# Substitutions in a nanobody paratope facing a mixed helical surface of an L7Ae-like ribosomal protein

## The chemical problem

The target is the 50S ribosomal protein L7ae-like protein from Oscillospiraceae, and the binder is a nanobody. The targeted surface is mostly helical and chemically mixed. Leu14, Leu39, Leu43 and Leu46 offer greasy patches, Pro37, Ala38 and Pro42 add small nonpolar surfaces, and among them sit the charged Arg15, Asp36 and Glu41 and the polar Gln18 and Gln45. A binder must cover the nonpolar parts without leaving the charged groups poorly matched.

Structures and outcomes alike are in silico predictions, the outcomes resting on how a model scores the interface; nothing here is measured.

Target sequence: MEDTHSLHPRVTGLRQTQKAVAKGLAARVYLACDADPALTEPLAQLCRQAGIPVEQGITMSRLGQACRIDVGCAAAAELKPQ

Starting nanobody sequence: QVQLVESGGGLVQAGGSLRLSCAASGSTDSIYAMGWYRQAPGKERELVAAILTIGGPTYYADSVKGRFTISRDNAKNTVYLQMNSLKPEDTAVYYCAAYDDDSTPPYWGQGTQVTVSS

Predicted structure:
Amino acid sequence: MEDTHSLHPRVTGLRQTQKAVAKGLAARVYLACDADPALTEPLAQLCRQAGIPVEQGITMSRLGQACRIDVGCAAAAELKPQ
Amino acid sequence: QVQLVESGGGLVQAGGSLRLSCAASGSTDSIYAMGWYRQAPGKERELVAAILTIGGPTYYADSVKGRFTISRDNAKNTVYLQMNSLKPEDTAVYYCAAYDDDSTPPYWGQGTQVTVSS
């Protein structure tokens, strides 16, 4: 069985991911490799400054599928446990 | 829909400065990011700088770091590109872009010409 937590991050979308990172709630961030860099690079830099692992090997289509949404997804975050 | 209006381009001597503005209007509440691209003749359009609307994280291309600054005013519908220490290789048409959600193509402005003479 696939681990749905690792493929269904607690938050999805650029806005929600950015908020989670800014609040120190993100444990790991996924940024789609085929998204426009204007969307993802500022967030990647924020993650690097905060020491948050970033995974960038997934496409928007596959990230959307992993998050169980009907559209492509440029960013998602796994949240820290409690 | 979002409409973008750029201004501030022009002719400037090397070492000089220009400030570009991009005003967004229309359905602007969902804008996630705004940025500046440039395209010189015979070259591909390249990202110059970007800024997120929440918290204001920025990104700069290596070729402009330390010389260009992107900012967003408190009205949150306008972004600026302050371009200092301009070089002839900065000559290009500069385009504003705005992104409202993960999957949408960006909205583009019409472009403003920047020409840096030596």

Residues are numbered sequentially along each chain, not by an antibody scheme. In the starting model, the binder's Tyr32 (CDR1) packs on target Leu14, Arg15 and Leu39. Framework residues Tyr37 and Leu47 and CDR2 residue Ala50 cover target Ala38, with Leu47 also on Pro37. Further along CDR2, Leu52, Pro57 and Tyr59 lie against target Pro42. In CDR3, Tyr99 packs on target Asp36, Ala38 and Leu39 and hydrogen-bonds to Asp36, while Asp102 hydrogen-bonds to the backbone of Leu14. Each step below is compared with the parent sequence, meaning the best design so far.

## Step 1: Y32F, A33V and P57L

Step 1 combines two CDR1 substitutions, Y32F and A33V, with P57L in CDR2. Predicted binding is reduced, and the parent sequence stays as it is. Phe32 keeps the packing of Tyr32 on target Leu14, Arg15 and Leu39. Val33, like Ala33, only grazes target Ala38 and Leu39. Leu57 retains the contact with target Pro42 and adds Leu46. The modelled contacts therefore do not explain the loss, and the three substitutions cannot be told apart.

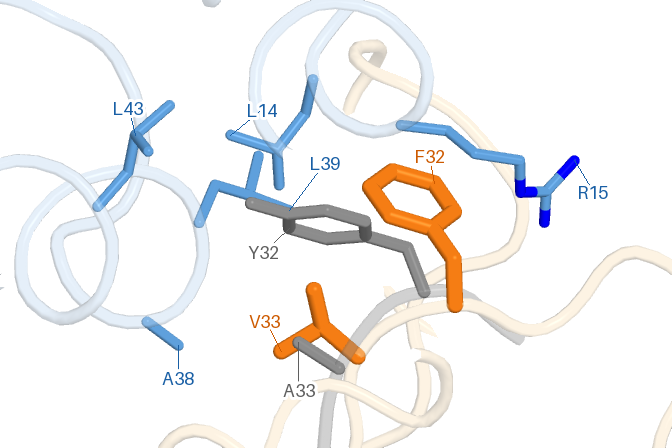
Close-up of Y32F and A33V, with the old side chains in gray, the new ones in orange and target residues Leu14, Arg15, Ala38, Leu39 and Leu43 in blue. These views use one predicted model apiece and draw its polar contacts as dashes; the text follows the consensus of the predictions, so the two can differ.

## Step 2: G55R, Y59K and S103T

Here G55R and Y59K alter CDR2 while S103T alters CDR3. The combination is expected to be a weaker binder, so the parent sequence is retained. In the parent, Gly55 has no steady contact, Tyr59 packs on target Glu41 and Pro42, and Ser103 only brushes Val71 and Gly72. The variant has no reliably modelled pose, so its new contacts cannot be read. Lysine's charge might suit Glu41, but it lacks the aromatic ring that covers Pro42, which may be part of the cost. The other two substitutions could contribute as well.

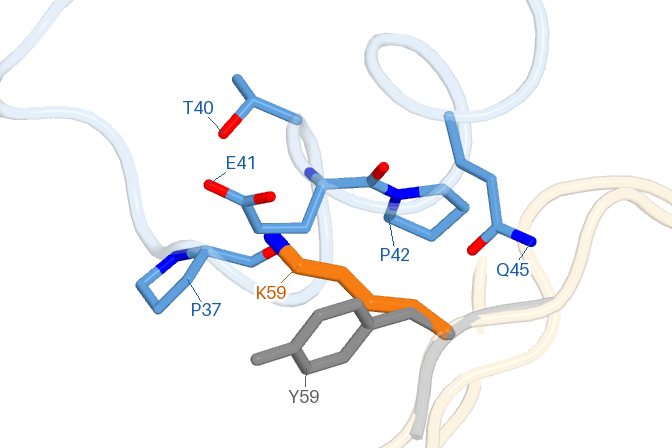
Close-up of Y59K, laid onto the earlier design's pose, with target residues Pro37, Thr40, Glu41, Pro42 and Gln45.

## Step 3: I54L, P57S and T58D

All three substitutions, I54L, P57S and T58D, fall in CDR2. Predicted binding is essentially unchanged, and the parent sequence is not replaced. Ser57 still packs on target Pro42, now reaches Leu46, and hydrogen-bonds to the backbone of both. Against that, residue 54 loses its backbone hydrogen bond to target Gln18 and its packing on Lys19, and the binder's Asp102 loses its hydrogen bond to the backbone of Leu14. Asp58, like Thr58, touches Gln45 only lightly. Gains and losses may simply offset each other.

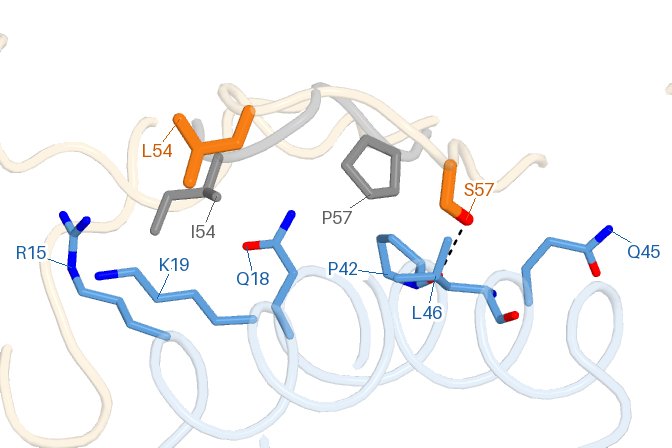
Close-up of P57S and I54L, with target residues Arg15, Gln18, Lys19, Pro42, Gln45 and Leu46.

## Step 4: I31L, Y32F and D101E

Step 4 joins I31L and Y32F in CDR1 to D101E in CDR3. The result is expected to be a stronger binder and becomes the new parent sequence. Asp101 has no steady contact beforehand; Glu101 packs on target Arg15, forms a salt bridge with it and hydrogen-bonds to its backbone. Phe32 keeps the contacts of Tyr32 and adds Gln18, while Leu31 touches Arg15 as lightly as Ile31 did. The neighboring Asp102 loses its contacts with Leu14 and Ala74. The longer acidic side chain reaching Arg15 is a plausible source of the gain, though the three substitutions are not separated.

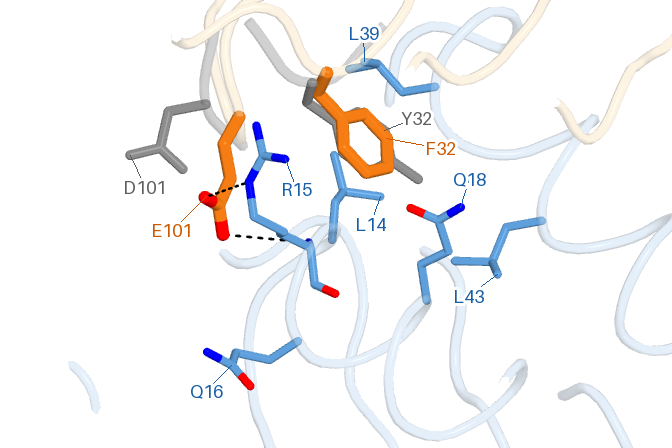
Close-up of Y32F and D101E, with target residues Leu14, Arg15, Gln16, Gln18, Leu39 and Leu43.

## Step 5: A33V, P57T and P106L

This step places A33V in CDR1, P57T in CDR2 and P106L in CDR3. Predicted binding stays about level, and the parent sequence is kept. Pro57 has only light contacts with target Gln18, Pro42 and Leu46, whereas Thr57 packs on Gln45 and Leu46. Phe32 also gains packing on Leu43. On the other side of the ledger, the binder's Ser30 loses a backbone hydrogen bond to Arg15, and Ala50 no longer packs on Ala38. Leu106 merely grazes Asp36. A benefit at one position could be hidden by a cost at another.

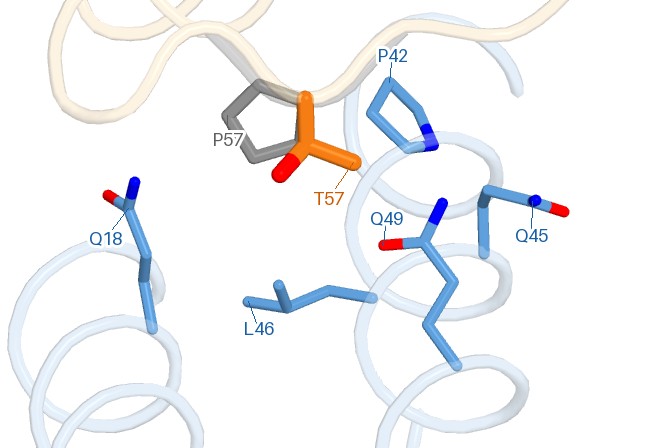
Close-up of P57T, with target residues Gln18, Pro42, Gln45, Leu46 and Gln49.

## Step 6: P57T

P57T in CDR2 is now made alone. Predicted binding is improved, and the variant becomes the parent sequence. Thr57 again exchanges proline's light contacts for packing on target Gln45 and Leu46. Phe32 gains Leu43, Ala50 gains Pro42 and Ile54 gains Arg15, at the price of the Ser30 backbone hydrogen bond to Arg15. Threonine, with both a methyl and a hydroxyl group, probably suits a spot shared by a leucine and a glutamine. Because this substitution stands alone, the gain belongs to it, and the level result of step 5 implies a cost from A33V, P106L or both.

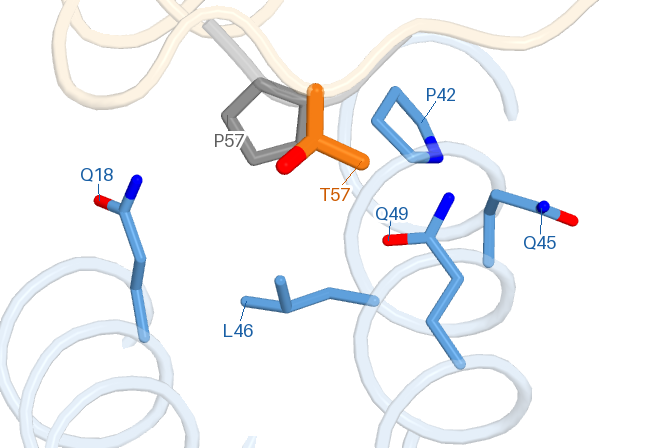
Close-up of P57T made alone, with target residues Gln18, Pro42, Gln45, Leu46 and Gln49.

## Step 7: T58L

T58L changes the CDR2 residue next to Thr57. The variant is expected to be a much weaker binder, and the parent sequence stands. Both Thr58 and Leu58 touch target Gln45 only lightly. Elsewhere, Ala50 loses its packing on Pro42 and Ile54 its packing on Arg15, while Leu52 gains Leu43, Thr57 gains Pro42 and Ser30 regains its backbone hydrogen bond to Arg15. Such a balanced exchange does not account for so large a drop.

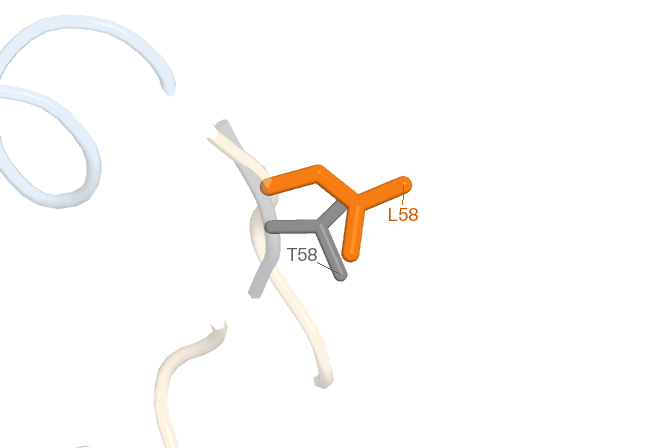
Close-up of T58L, where no target residue lies near enough to be drawn.

## Step 8: T58A and P106L

T58A in CDR2 is paired with P106L in CDR3. Predicted binding is greatly reduced, and the parent sequence is unchanged. Ala58 forms a backbone hydrogen bond to target Gln45, and Asp29 and Phe32 gain backbone hydrogen bonds to Arg15 and Gln18. Residue 106 has no steady contact as either proline or leucine. Yet the binder's Tyr37 comes off Ala38, Leu47 off Pro37 and Ala50 off Pro42. Losing this nonpolar packing may outweigh the added hydrogen bonds, but the pair does not show which substitution is responsible.

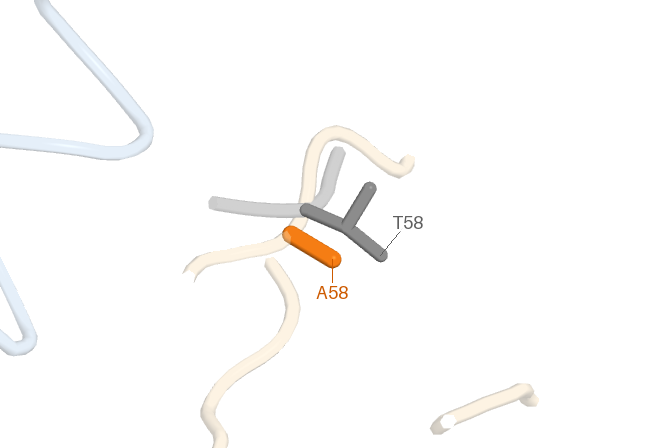
Close-up of T58A, where no target residue lies near enough to be drawn.

## Step 9: F32L and Y99L

F32L in CDR1 and Y99L in CDR3 each replace an aromatic residue with leucine. The double variant is expected to be a far weaker binder, so the parent sequence remains. Phe32 packs on target Leu14, Arg15, Gln18, Leu39 and Leu43; Leu32 keeps only Leu14, Arg15 and Leu39. Leu99 preserves the packing of Tyr99 on Asp36, Ala38 and Leu39 but cannot make its hydrogen bond to Asp36. The smaller, non-aromatic side chain at position 32 probably covers less of the surface, although the share of each substitution is unknown.

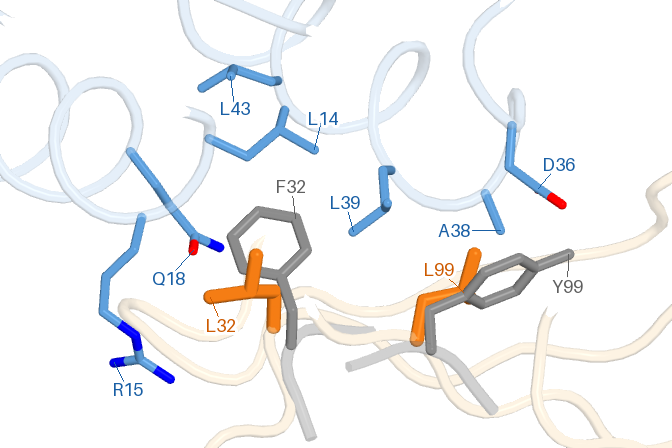
Close-up of F32L and Y99L, with target residues Leu14, Arg15, Gln18, Asp36, Ala38, Leu39 and Leu43.

## Step 10: P106L

P106L in CDR3 is tested alone. Predicted binding is much reduced, and the parent sequence holds. Neither Pro106 nor Leu106 has a steady target contact. The same packing disappears as in step 8: Tyr37 on target Ala38, Leu47 on Pro37 and Ala50 on Pro42. Gains by Asp29, Leu52 and Ile54 at Arg15, Leu43 and Gln18 do not compensate. Leucine seems to disturb the fit here without finding a nonpolar partner, and P106L is enough by itself to account for a large drop like that of step 8.

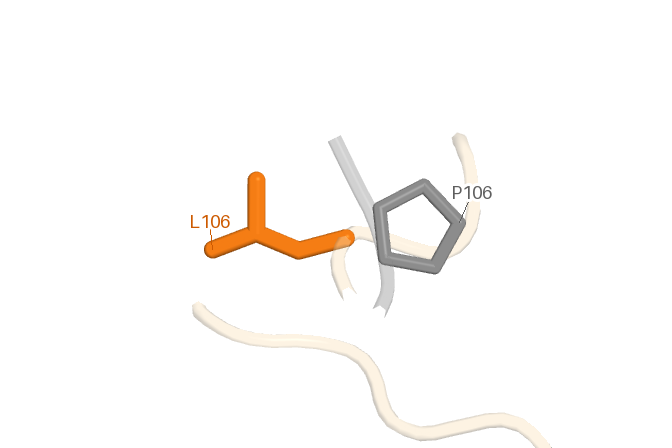
Close-up of P106L, with the old binder laid onto the new pose and no target residue near enough to be drawn.

## Step 11: Y99G and P106L

Two CDR3 substitutions, Y99G and P106L, are now made together. This pair is expected to be a stronger binder and becomes the new parent sequence. Gly99 gives up Tyr99's hydrogen bond to target Asp36 and nearly all its packing, touching only Leu39. Leu106, in turn, packs on Asp36 and Leu39. The binder's Ala33 also packs on Leu39, and Tyr37 trades its hydrogen bond to Asp36 for packing on Pro37 and a hydrogen bond to the backbone of Ala38. Since P106L alone is unfavorable in step 10, a likely reading is that removing the bulky tyrosine makes room for leucine.

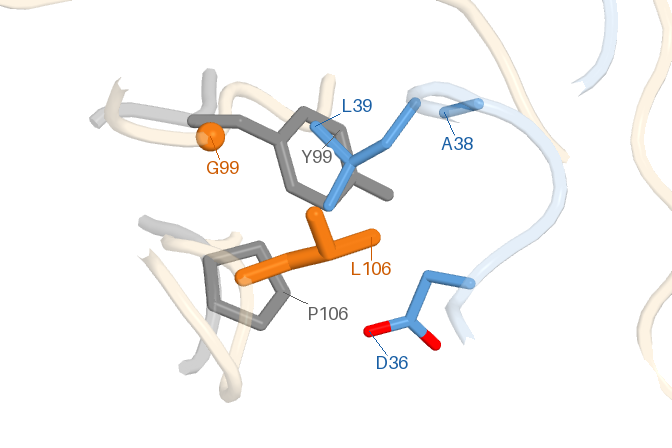
Close-up of Y99G and P106L, with target residues Asp36, Ala38 and Leu39.

## Step 12: T58V and T104I

T58V in CDR2 and T104I in CDR3 both replace threonine with a nonpolar residue of similar branching. Predicted binding is unchanged, and the parent sequence is kept. Val58 touches target Gln45 as lightly as Thr58, and residue 104 lacks a steady contact before and after. With so little altered at the interface, a level result is unsurprising.

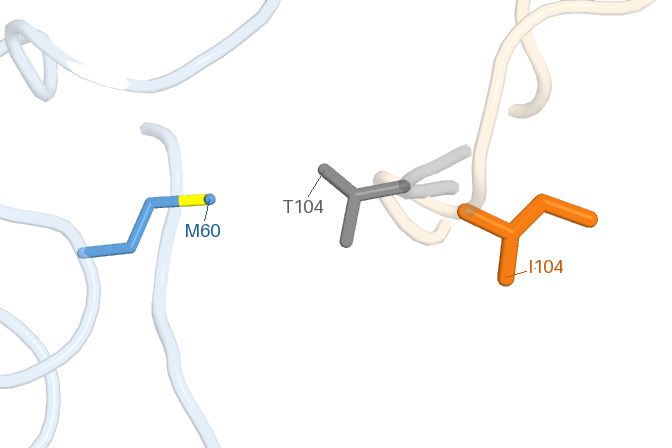
Close-up of T104I, with target residue Met60.

## Step 13: A50E

A50E puts an acidic side chain in CDR2, where Ala50 packs on target Ala38 and Pro42. The variant is expected to be a much weaker binder, and the parent sequence stays. Its pose is not modelled reliably, so no replacement contacts can be described. A larger, charged group is probably a poor match for the small nonpolar surfaces that alanine covers.

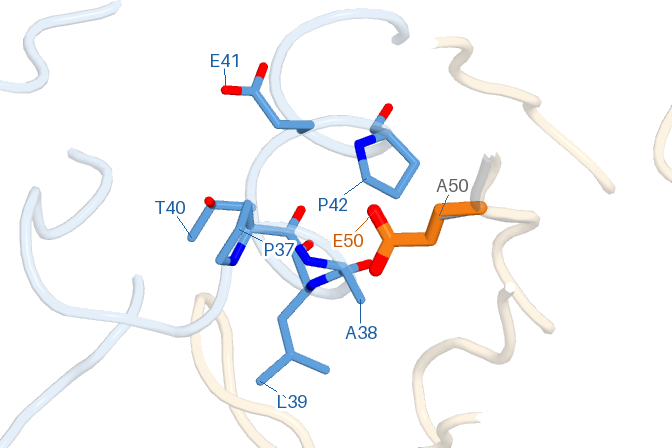
Close-up of A50E, laid onto the earlier design's pose, with target residues Pro37, Ala38, Leu39, Thr40, Glu41 and Pro42.

## Step 14: L31E and S103T

L31E in CDR1 is combined with S103T in CDR3. Predicted binding falls sharply, leaving the parent sequence in place. Leu31 contributes a backbone hydrogen bond to target Arg15; Glu31 has no steady contact, despite a charge that could in principle attract arginine. Residue 103 is without steady contact in both forms. The whole pose shifts, and the binder loses Tyr37's packing on Pro37 and Thr53's hydrogen bond to Arg15. The losses fit a weaker interface, but they do not show which substitution moves the pose.

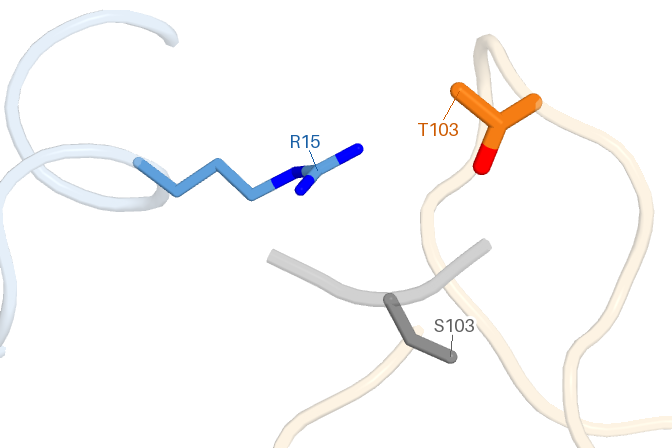
Close-up of S103T, with the old binder laid onto the new pose and target residue Arg15.

## Step 15: T53P and T57R

T53P and T57R both lie in CDR2. Together they are expected to bind far more weakly, and the parent sequence is retained. Thr53 hydrogen-bonds to target Arg15, and Thr57 packs on Gln45 and Leu46. No dependable pose is available for the variant. Proline's side chain has no polar group to replace threonine's, which may cost the Arg15 contact; the effect of the large, charged Arg57 cannot be separated from it.

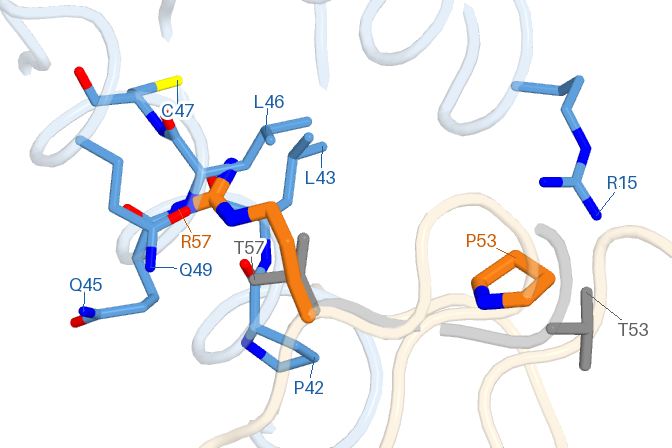
Close-up of T57R and T53P, laid onto the earlier design's pose, with target residues Arg15, Pro42, Leu43, Gln45, Leu46, Cys47 and Gln49.

## Step 16: F32Y, E101D and L106G

F32Y in CDR1 joins E101D and L106G in CDR3. Predicted binding is greatly reduced, and the parent sequence persists. Tyr32 gains a hydrogen bond to the backbone of target Leu39 but loses packing on Gln18. Asp101 still packs on Arg15 and hydrogen-bonds to the backbone of Leu14 and Arg15, yet the salt bridge is gone. Gly106 loses Leu106's packing on Asp36 and Leu39. The shorter acid and the missing leucine side chain both plausibly weaken the interface, in unknown proportion.

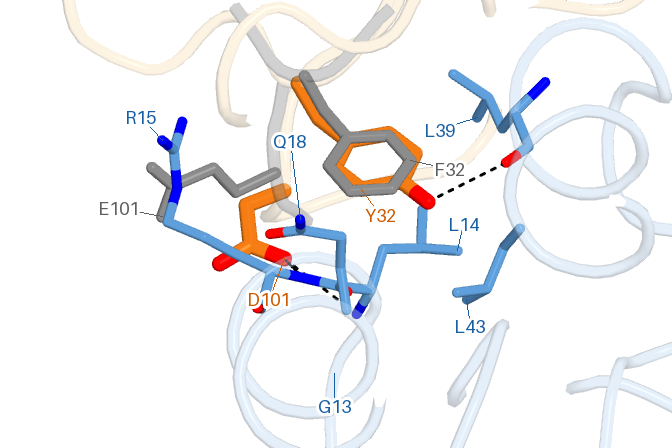
Close-up of F32Y and E101D, with target residues Gly13, Leu14, Arg15, Gln18, Leu39 and Leu43.

## Step 17: L52V, G99D and E101W

This step unites L52V in CDR2 with G99D and E101W in CDR3. The variant is expected to be a far weaker binder, and the parent sequence stays. Leu52 packs on target Gln18 and Pro42, Gly99 grazes Leu39, and Glu101 forms the salt bridge with Arg15. The new contacts are unknown because the pose is unreliable. Tryptophan cannot supply the negative charge that pairs with Arg15, a probable cost, though not one isolated from the other two substitutions.

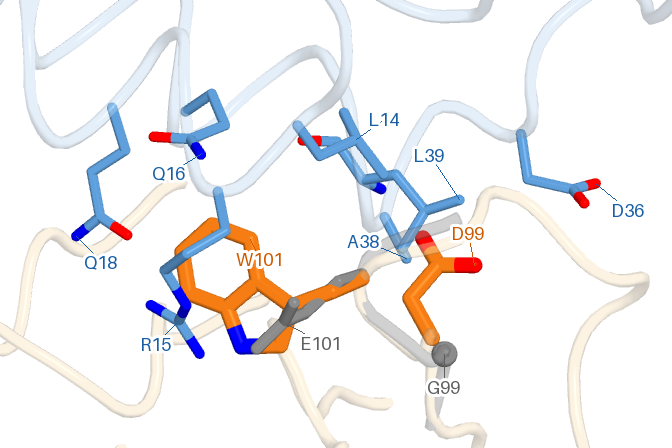
Close-up of E101W and G99D, laid onto the earlier design's pose, with target residues Leu14, Arg15, Gln16, Gln18, Asp36, Ala38 and Leu39.

## Step 18: L31Y

L31Y in CDR1 is made alone. Predicted binding is much reduced, and the parent sequence is not replaced. Leu31 meets target Arg15 through a backbone hydrogen bond, while the variant lacks a trustworthy pose. Tyrosine's greater bulk may be hard to accommodate, but the contacts cannot confirm this.

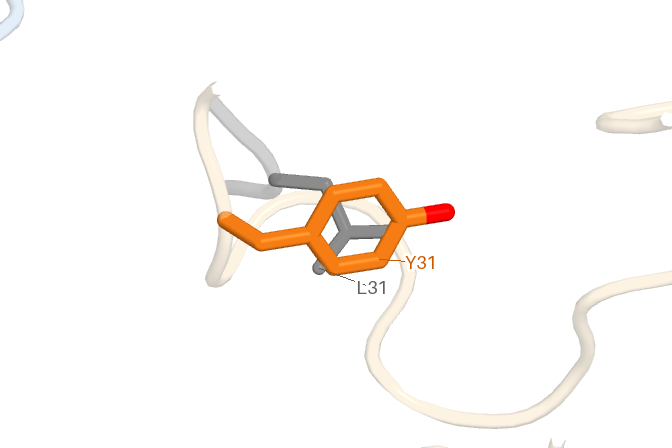
Close-up of L31Y, laid onto the earlier design's pose, with no target residue near enough to be drawn.

## The best sequence

The best design overall is the one from step 11. It carries I31L, Y32F, P57T, Y99G, D101E and P106L, and is expected to be a far stronger binder than the starting nanobody.

Final nanobody sequence: QVQLVESGGGLVQAGGSLRLSCAASGSTDSLFAMGWYRQAPGKERELVAAILTIGGTTYYADSVKGRFTISRDNAKNTVYLQMNSLKPEDTAVYYCAAGDEDSTPLYWGQGTQVTVSS

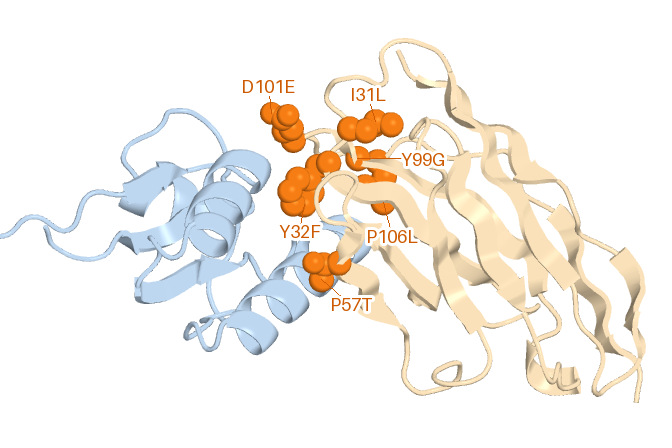
The whole final complex, with the target in pale blue, the binder in pale orange and the side chains that differ from the start as orange spheres.

## What this target wants from a binder

The predictions favor a largely nonpolar paratope with one well-placed acid. At position 101, glutamate pairs with target Arg15; aspartate and tryptophan appear only in weaker combinations, so the preference is likely but not isolated. At position 32, an aromatic side chain covers Leu14, Arg15 and Leu39. Phenylalanine is in the best design, but the evidence does not cleanly rank it against tyrosine, and leucine is tried only alongside Y99L.

Position 50 wants a small nonpolar residue against Ala38 and Pro42, and glutamate there is clearly disfavored. Position 57 favors threonine over proline, the clearest single gain, through packing on Gln45 and Leu46. Its neighbor, position 58, tolerates valine in combination but not leucine, for reasons the contacts leave open. Leu31 is best left alone in the final setting: tyrosine is unfavorable by itself, and glutamate is unfavorable together with S103T.

Positions 99 and 106 need to be considered as a pair. Leucine at 106 is predicted to hurt beside Tyr99 but to help beside Gly99, where it reaches Asp36 and Leu39. The framework contacts of Tyr37 and Leu47 with Pro37 and Ala38 also merit protection, since they weaken in several poorer variants. The broader lesson is to match Arg15 with a suitably long acid, keep charge away from the small nonpolar surfaces, and judge a substitution together with the neighbors that must make room for it.